# Side-chain swaps in a nanobody against an Xcc1710-like protein

The target is an Xcc1710-like domain-containing protein from a Chromatiales bacterium.

Target sequence: MQFNREQSGGNIIRSFSAGELRINDAIFTNHVIVSTDTIIENWSPEKIMNLSIADFSEVLSATPEVIVFGTGITQTFPPGALMTDILRQGVGFEVMDTGAACRTFNILAAEQRNVIAALLVR

Starting nanobody, numbered sequentially along the chain: EVQLVESGGGLVQPGGSLRLSCAASGVTGPALLMGWFRQAPGKGREFVATHVIIDGTERTNYADSVKGRFTISRDNAGNSVYLQMNSLRAEDTAVYYCLFLVLLDDPDDFVGPYWGQGTQVTVSS

Modelled complex:
């Protein structure tokens, strides 16, 4: 009889608050990119108003089905040109506050979808 | 602590139906996601169906191989999830597991995934 059995090889976001993100057993205070099997800890994007496709090059190279972009405690829309450029590559791009992005990532990852979350931890 | 108990598996002929149930106890927050997964011999565990509630909105999702044949539902109390399996095929033979992912009182805190121990479904003549 098993209780609380976890599947191996999966990232799950355990909690988020301003300045702190817990993925599995690790705590992150910088902005991160997370997929089901990878965490990129040295993501240093420009301010939202200055975001460009270059800030998402590593994410896009993984060819996800969808990027879930968490913009911090509150939702802030990036430049329209960025959204257009990502969508033209056939990649979904969903913008929301980081708490909502964590919930969305956990759902899509549980459904075994090819999702990557780009999360501003602020 | 959280316990998930599956039931309703068994032996059934091709074209038949089964209804799986999963009862949860010890859940202390709303289930964000309830789902069914299956594992055939020699294969990894694969997604079958999910029932998700976000901001009071229900969504269901199904693997392509089961769309139109399987239906996921939950009881009004939210502590049980069901899988109605119609038009069963030999390829549906597997151990079926339920899964719960739970939100704590803080909506940005998650616990789980919690898995049941599985129930065998065998589709054979």

All structures and changes in binding described here are computational predictions, unconfirmed by measurement.

## I54L

The I54L mutant is predicted to bind better than the starting nanobody and becomes the best design so far. In CDR2, isoleucine rests against I107 on a target helix, whereas leucine only grazes I107 and R103. These lighter contacts do not explain the gain.

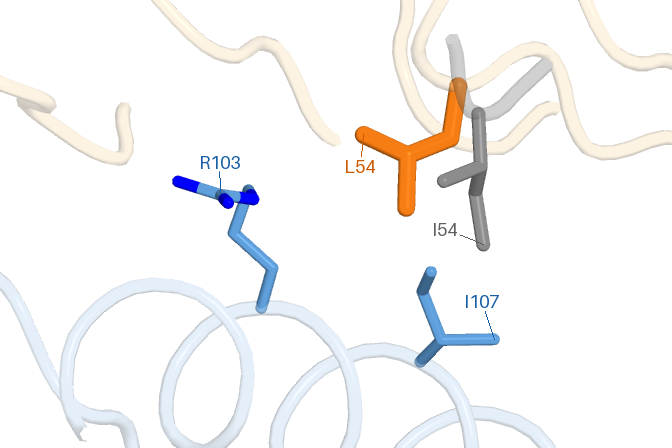
I54L near target R103 and I107, with the old side chain in gray, the new one in orange and target residues in blue. In every panel, a dashed line is a polar contact in that particular model; the text follows the consensus of the predictions, so the two can differ.

## L33E

Swapping L33 of CDR1 for glutamate is computed to be strongly unfavorable. The new side chain still lies against target I107, but brings a negative charge close to target E111, and the two probably repel. Framework residues R45 and F47 also lose their hold on target Q112. Leucine stays.

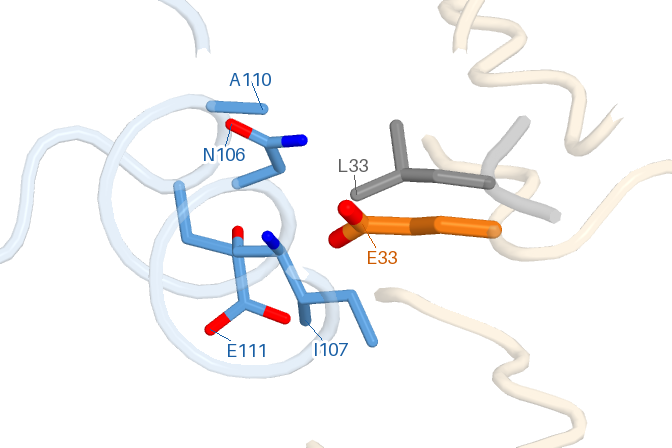
L33E with target N106, I107, A110 and E111.

## F110E and P113R

With F110E and P113R together in CDR3, predicted affinity increases, and both swaps are kept. F110 packs against target R14, C102, R103 and N106. Glutamate gives this up for a salt bridge with target R22, while the backbone hydrogen bonding to R14 passes to binder V111.

P113 only brushes target I12. Arginine packs against G9 and I12 and hydrogen-bonds to the loop backbone at S8 and G10. The new polar contacts plausibly outweigh the losses, which include binder D108's salt bridge to target R103, but this mutant cannot apportion the credit.

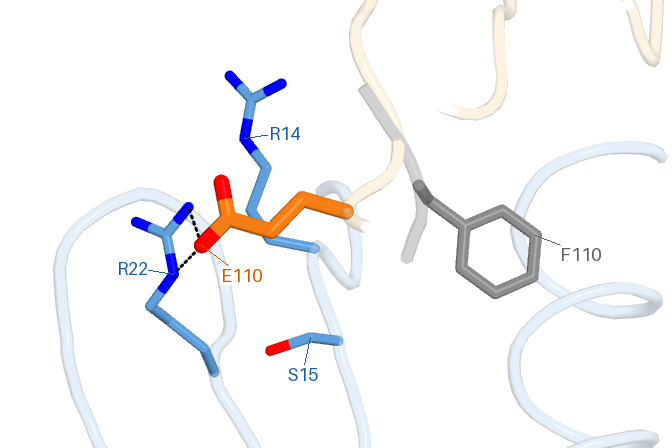
F110E near target R14, S15 and R22, with the old binder laid onto the new pose.

## T50R

T50R is predicted to be severely damaging and is dropped. The CDR2 threonine packs against target E111 and hydrogen-bonds to it. Arginine might seem a natural partner for glutamate, yet the mutant has no reliable bound structure. The site may need a short polar side chain more than an opposite charge.

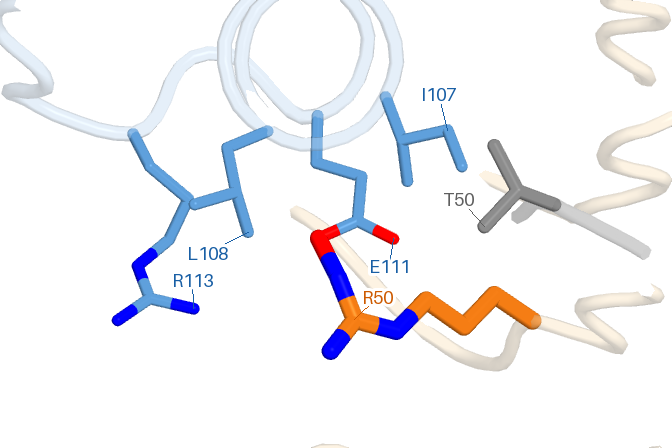
T50R with target I107, L108, E111 and R113.

## T50I and V52L

The modelled interface deteriorates sharply with T50I and V52L, so neither is retained. Isoleucine lacks the hydroxyl that T50 offers target E111, and leucine adds bulk where V52 meets target I107. Either could be responsible, and the mutant's placement is too uncertain to tell.

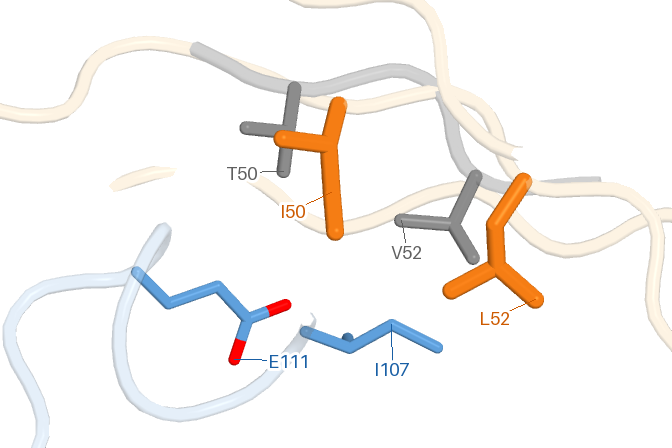
T50I and V52L beside target I107 and E111.

## G112S and R113Q

G112S with R113Q leaves predicted affinity about the same, and the best design so far stands. Serine, like glycine, hardly reaches target R14. Glutamine keeps the packing on target I12 but loses arginine's hydrogen bonds to the loop, suggesting that those bonds are dispensable, at least alongside S112.

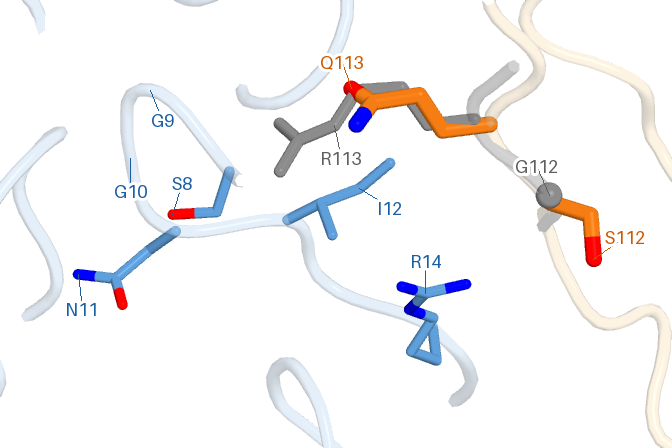
G112S and R113Q with the target's S8 to I12 stretch and R14.

## V111L

V111L in CDR3 is predicted to be tolerated, with no clear gain, and valine stays. Leucine preserves the backbone hydrogen bonding to target R14 and adds packing against I12, R14 and N106. The main chain, common to both residues, may be what counts here.

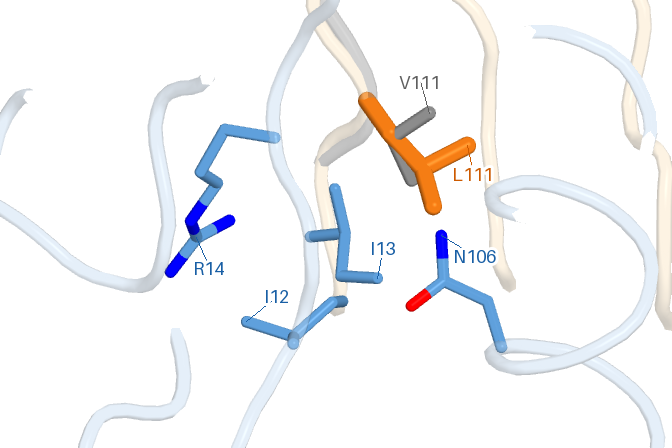
V111L among target I12, I13, R14 and N106.

## L33S and V52A

The mutant carrying L33S and V52A is predicted to bind about as well as the best design so far and is not adopted. Serine nearly loses leucine's contact with target I107, while alanine still packs there. Framework N61 gains a hydrogen bond to target E111, which may offset the loss. This patch appears able to accept smaller side chains.

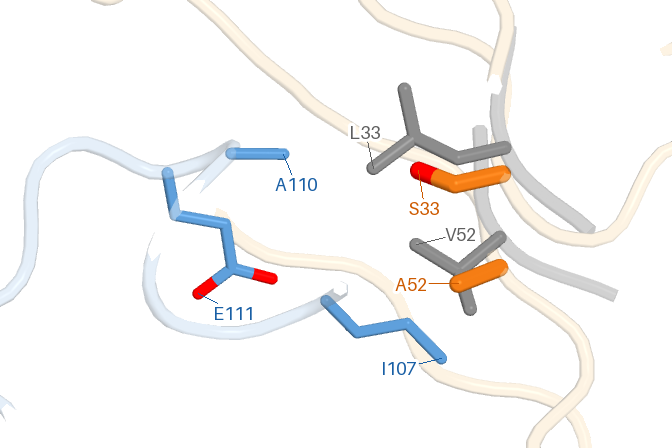
L33S and V52A near target I107, A110 and E111.

## T50K and E110M

Predicted affinity decreases steeply for T50K with E110M, and both are discarded. The swaps remove the hydroxyl that bonds to target E111 and the carboxylate that pairs with target R22. No dependable pose emerges, so their effects cannot be separated, though lysine echoes the result with arginine at position 50.

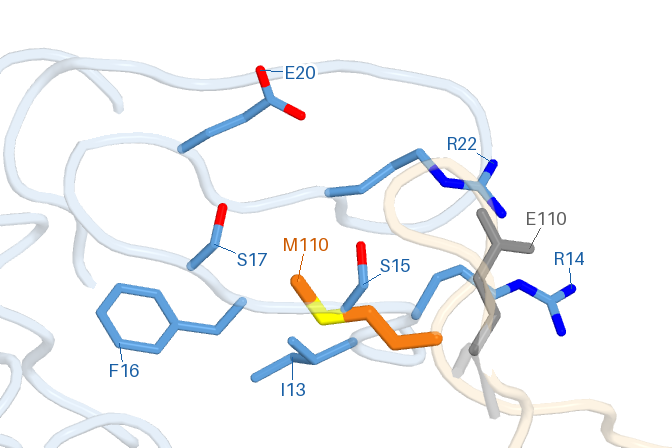
E110M near target R14, S15 and R22, with the mutant laid onto the earlier design's pose.

## L33A and E110L

Combining L33A and E110L is computed to be highly unfavorable, and the pair is set aside. Alanine no longer holds target I107. L110 trades the salt bridge with target R22 for packing on S15 and takes over V111's backbone pairing with R14. Since a small residue at 33 is tolerated in the L33S and V52A mutant, position 110 is the likelier cause, though this remains an inference.

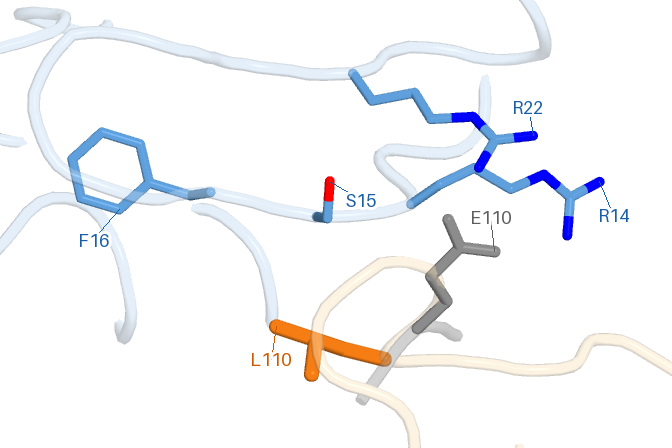
E110L with target R14, S15, F16 and R22.

## P30S and L99M

The modelled interface improves with P30S and L99M, making this the best design so far. Neither proline nor serine at CDR1 position 30 makes a lasting target contact, and methionine in CDR3 merely skims target A110, as leucine does. Binder N61 gains packing against target E111, but the contacts offer no clear explanation or reason to credit one swap.

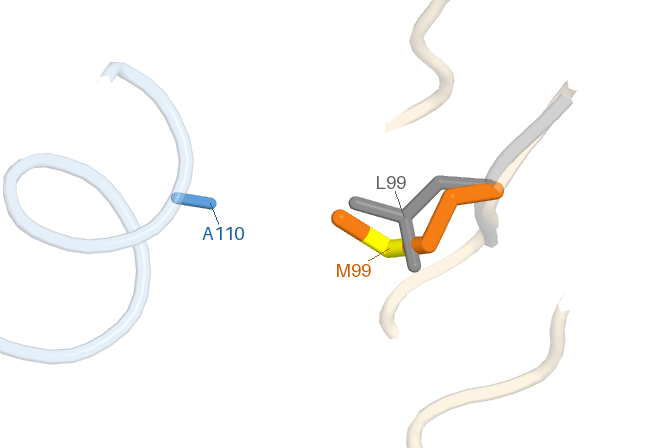
L99M beside target A110.

## E110I

The E110I mutant is predicted to bind worse, so glutamate remains. E110 packs against target R14 and forms a salt bridge with R22. Isoleucine instead packs on S15 and pairs with the backbone of R14. This single swap isolates position 110 and suggests that a negative charge suits this arginine-bearing surface better than a hydrophobic group.

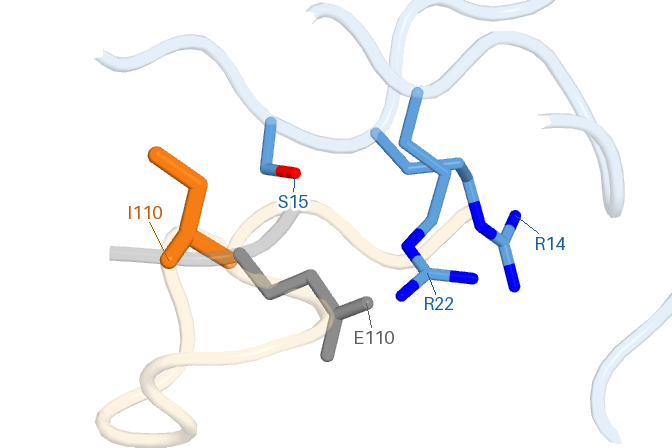
E110I with target R14, S15 and R22.

## L103E and D109P

Together, L103E and D109P in CDR3 are computed to be roughly neutral and are not carried forward. Neither residue at 103 engages the target steadily, and position 109 exchanges a glancing contact with target R14 for one with S15. Such peripheral positions probably have little to gain or lose from these swaps.

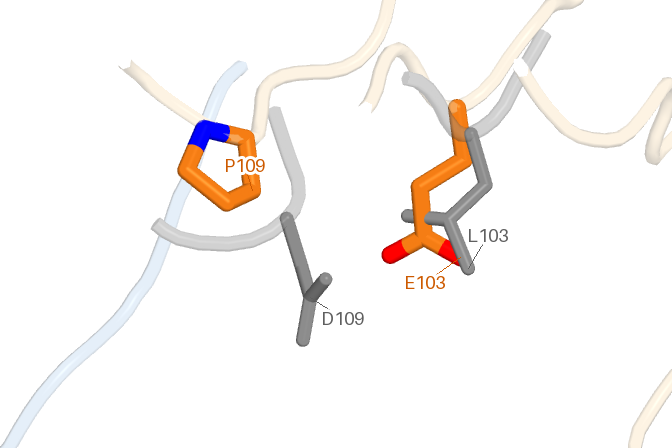
L103E and D109P, with no target residue close enough to be drawn.

## L101R and D109Y

L101R with D109Y is predicted to bind much worse and is left behind. In CDR3, arginine packs on target N106 as leucine does, while tyrosine finds no stable partner. The binder shifts, however, losing the packing of F37 on target A110, V52 on target I107 and E110 on target R14. Binder R59 also approaches the like-charged target R113. One or both bulkier side chains may force this rearrangement.

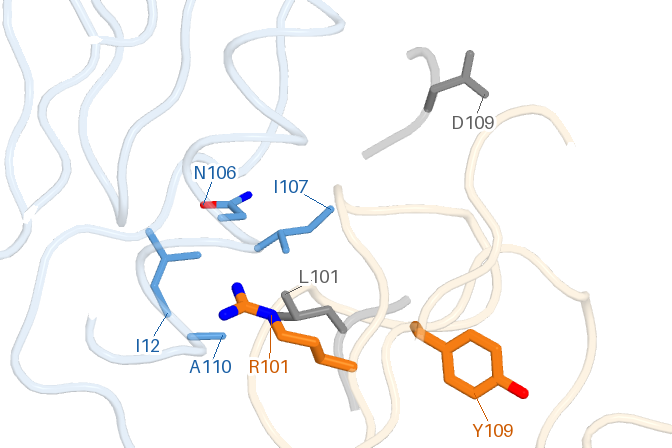
L101R and D109Y with target I12, N106, I107 and A110.

## L33Y and R113K

The L33Y and R113K pair is predicted to be very damaging and is not kept. Tyrosine puts a large ring where leucine meets target I107, and lysine removes the guanidinium group that can hydrogen-bond along the target's S8 to G10 backbone. Glutamine's earlier tolerance at 113 casts suspicion on tyrosine, but without a credible bound model or separate mutants, the cause stays open.

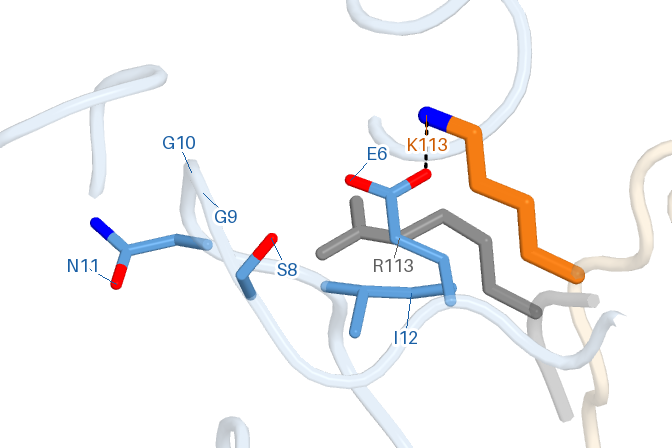
R113K beside target E6 and the S8 to I12 stretch.

## What the target wants from a binder

The best design overall carries P30S, I54L, L99M, F110E and P113R. It is predicted to bind far better than the starting nanobody, with a confidently modelled interface.

Final sequence: EVQLVESGGGLVQPGGSLRLSCAASGVTGSALLMGWFRQAPGKGREFVATHVILDGTERTNYADSVKGRFTISRDNAGNSVYLQMNSLRAEDTAVYYCMFLVLLDDPDDEVGRYWGQGTQVTVSS

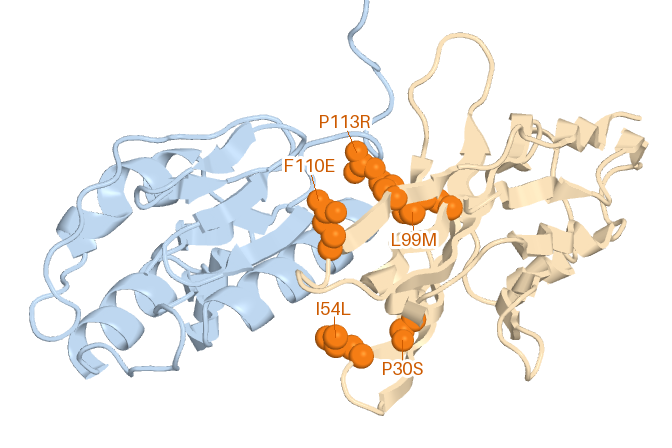
The final complex, with the target in pale blue, the binder in pale orange and side chains that differ from the start as orange spheres.

On the target's helix, the predictions favor small to medium aliphatic side chains: binder L33, V52 and L54 around I107, and L101 against N106. Target E111 is met by the short, polar T50, with a salt bridge from R59 and packing from N61. Framework F37, R45 and F47 cover target A110 to Q112, and R45 also pairs with target E6.

Along the target's strands, the predictions favor glutamate at binder 110 opposite R22, and backbone pairing between binder 111, whether valine or leucine, and R14. Binder R113 engages the S8 to I12 region, although glutamine is tolerated alongside S112.

The clearest things to avoid are a negative charge at 33, a long basic residue at 50 and an aliphatic replacement for E110. Larger side chains at 33, 52, 101 and 109 also warrant caution, though they fare poorly only in combinations that leave individual blame uncertain.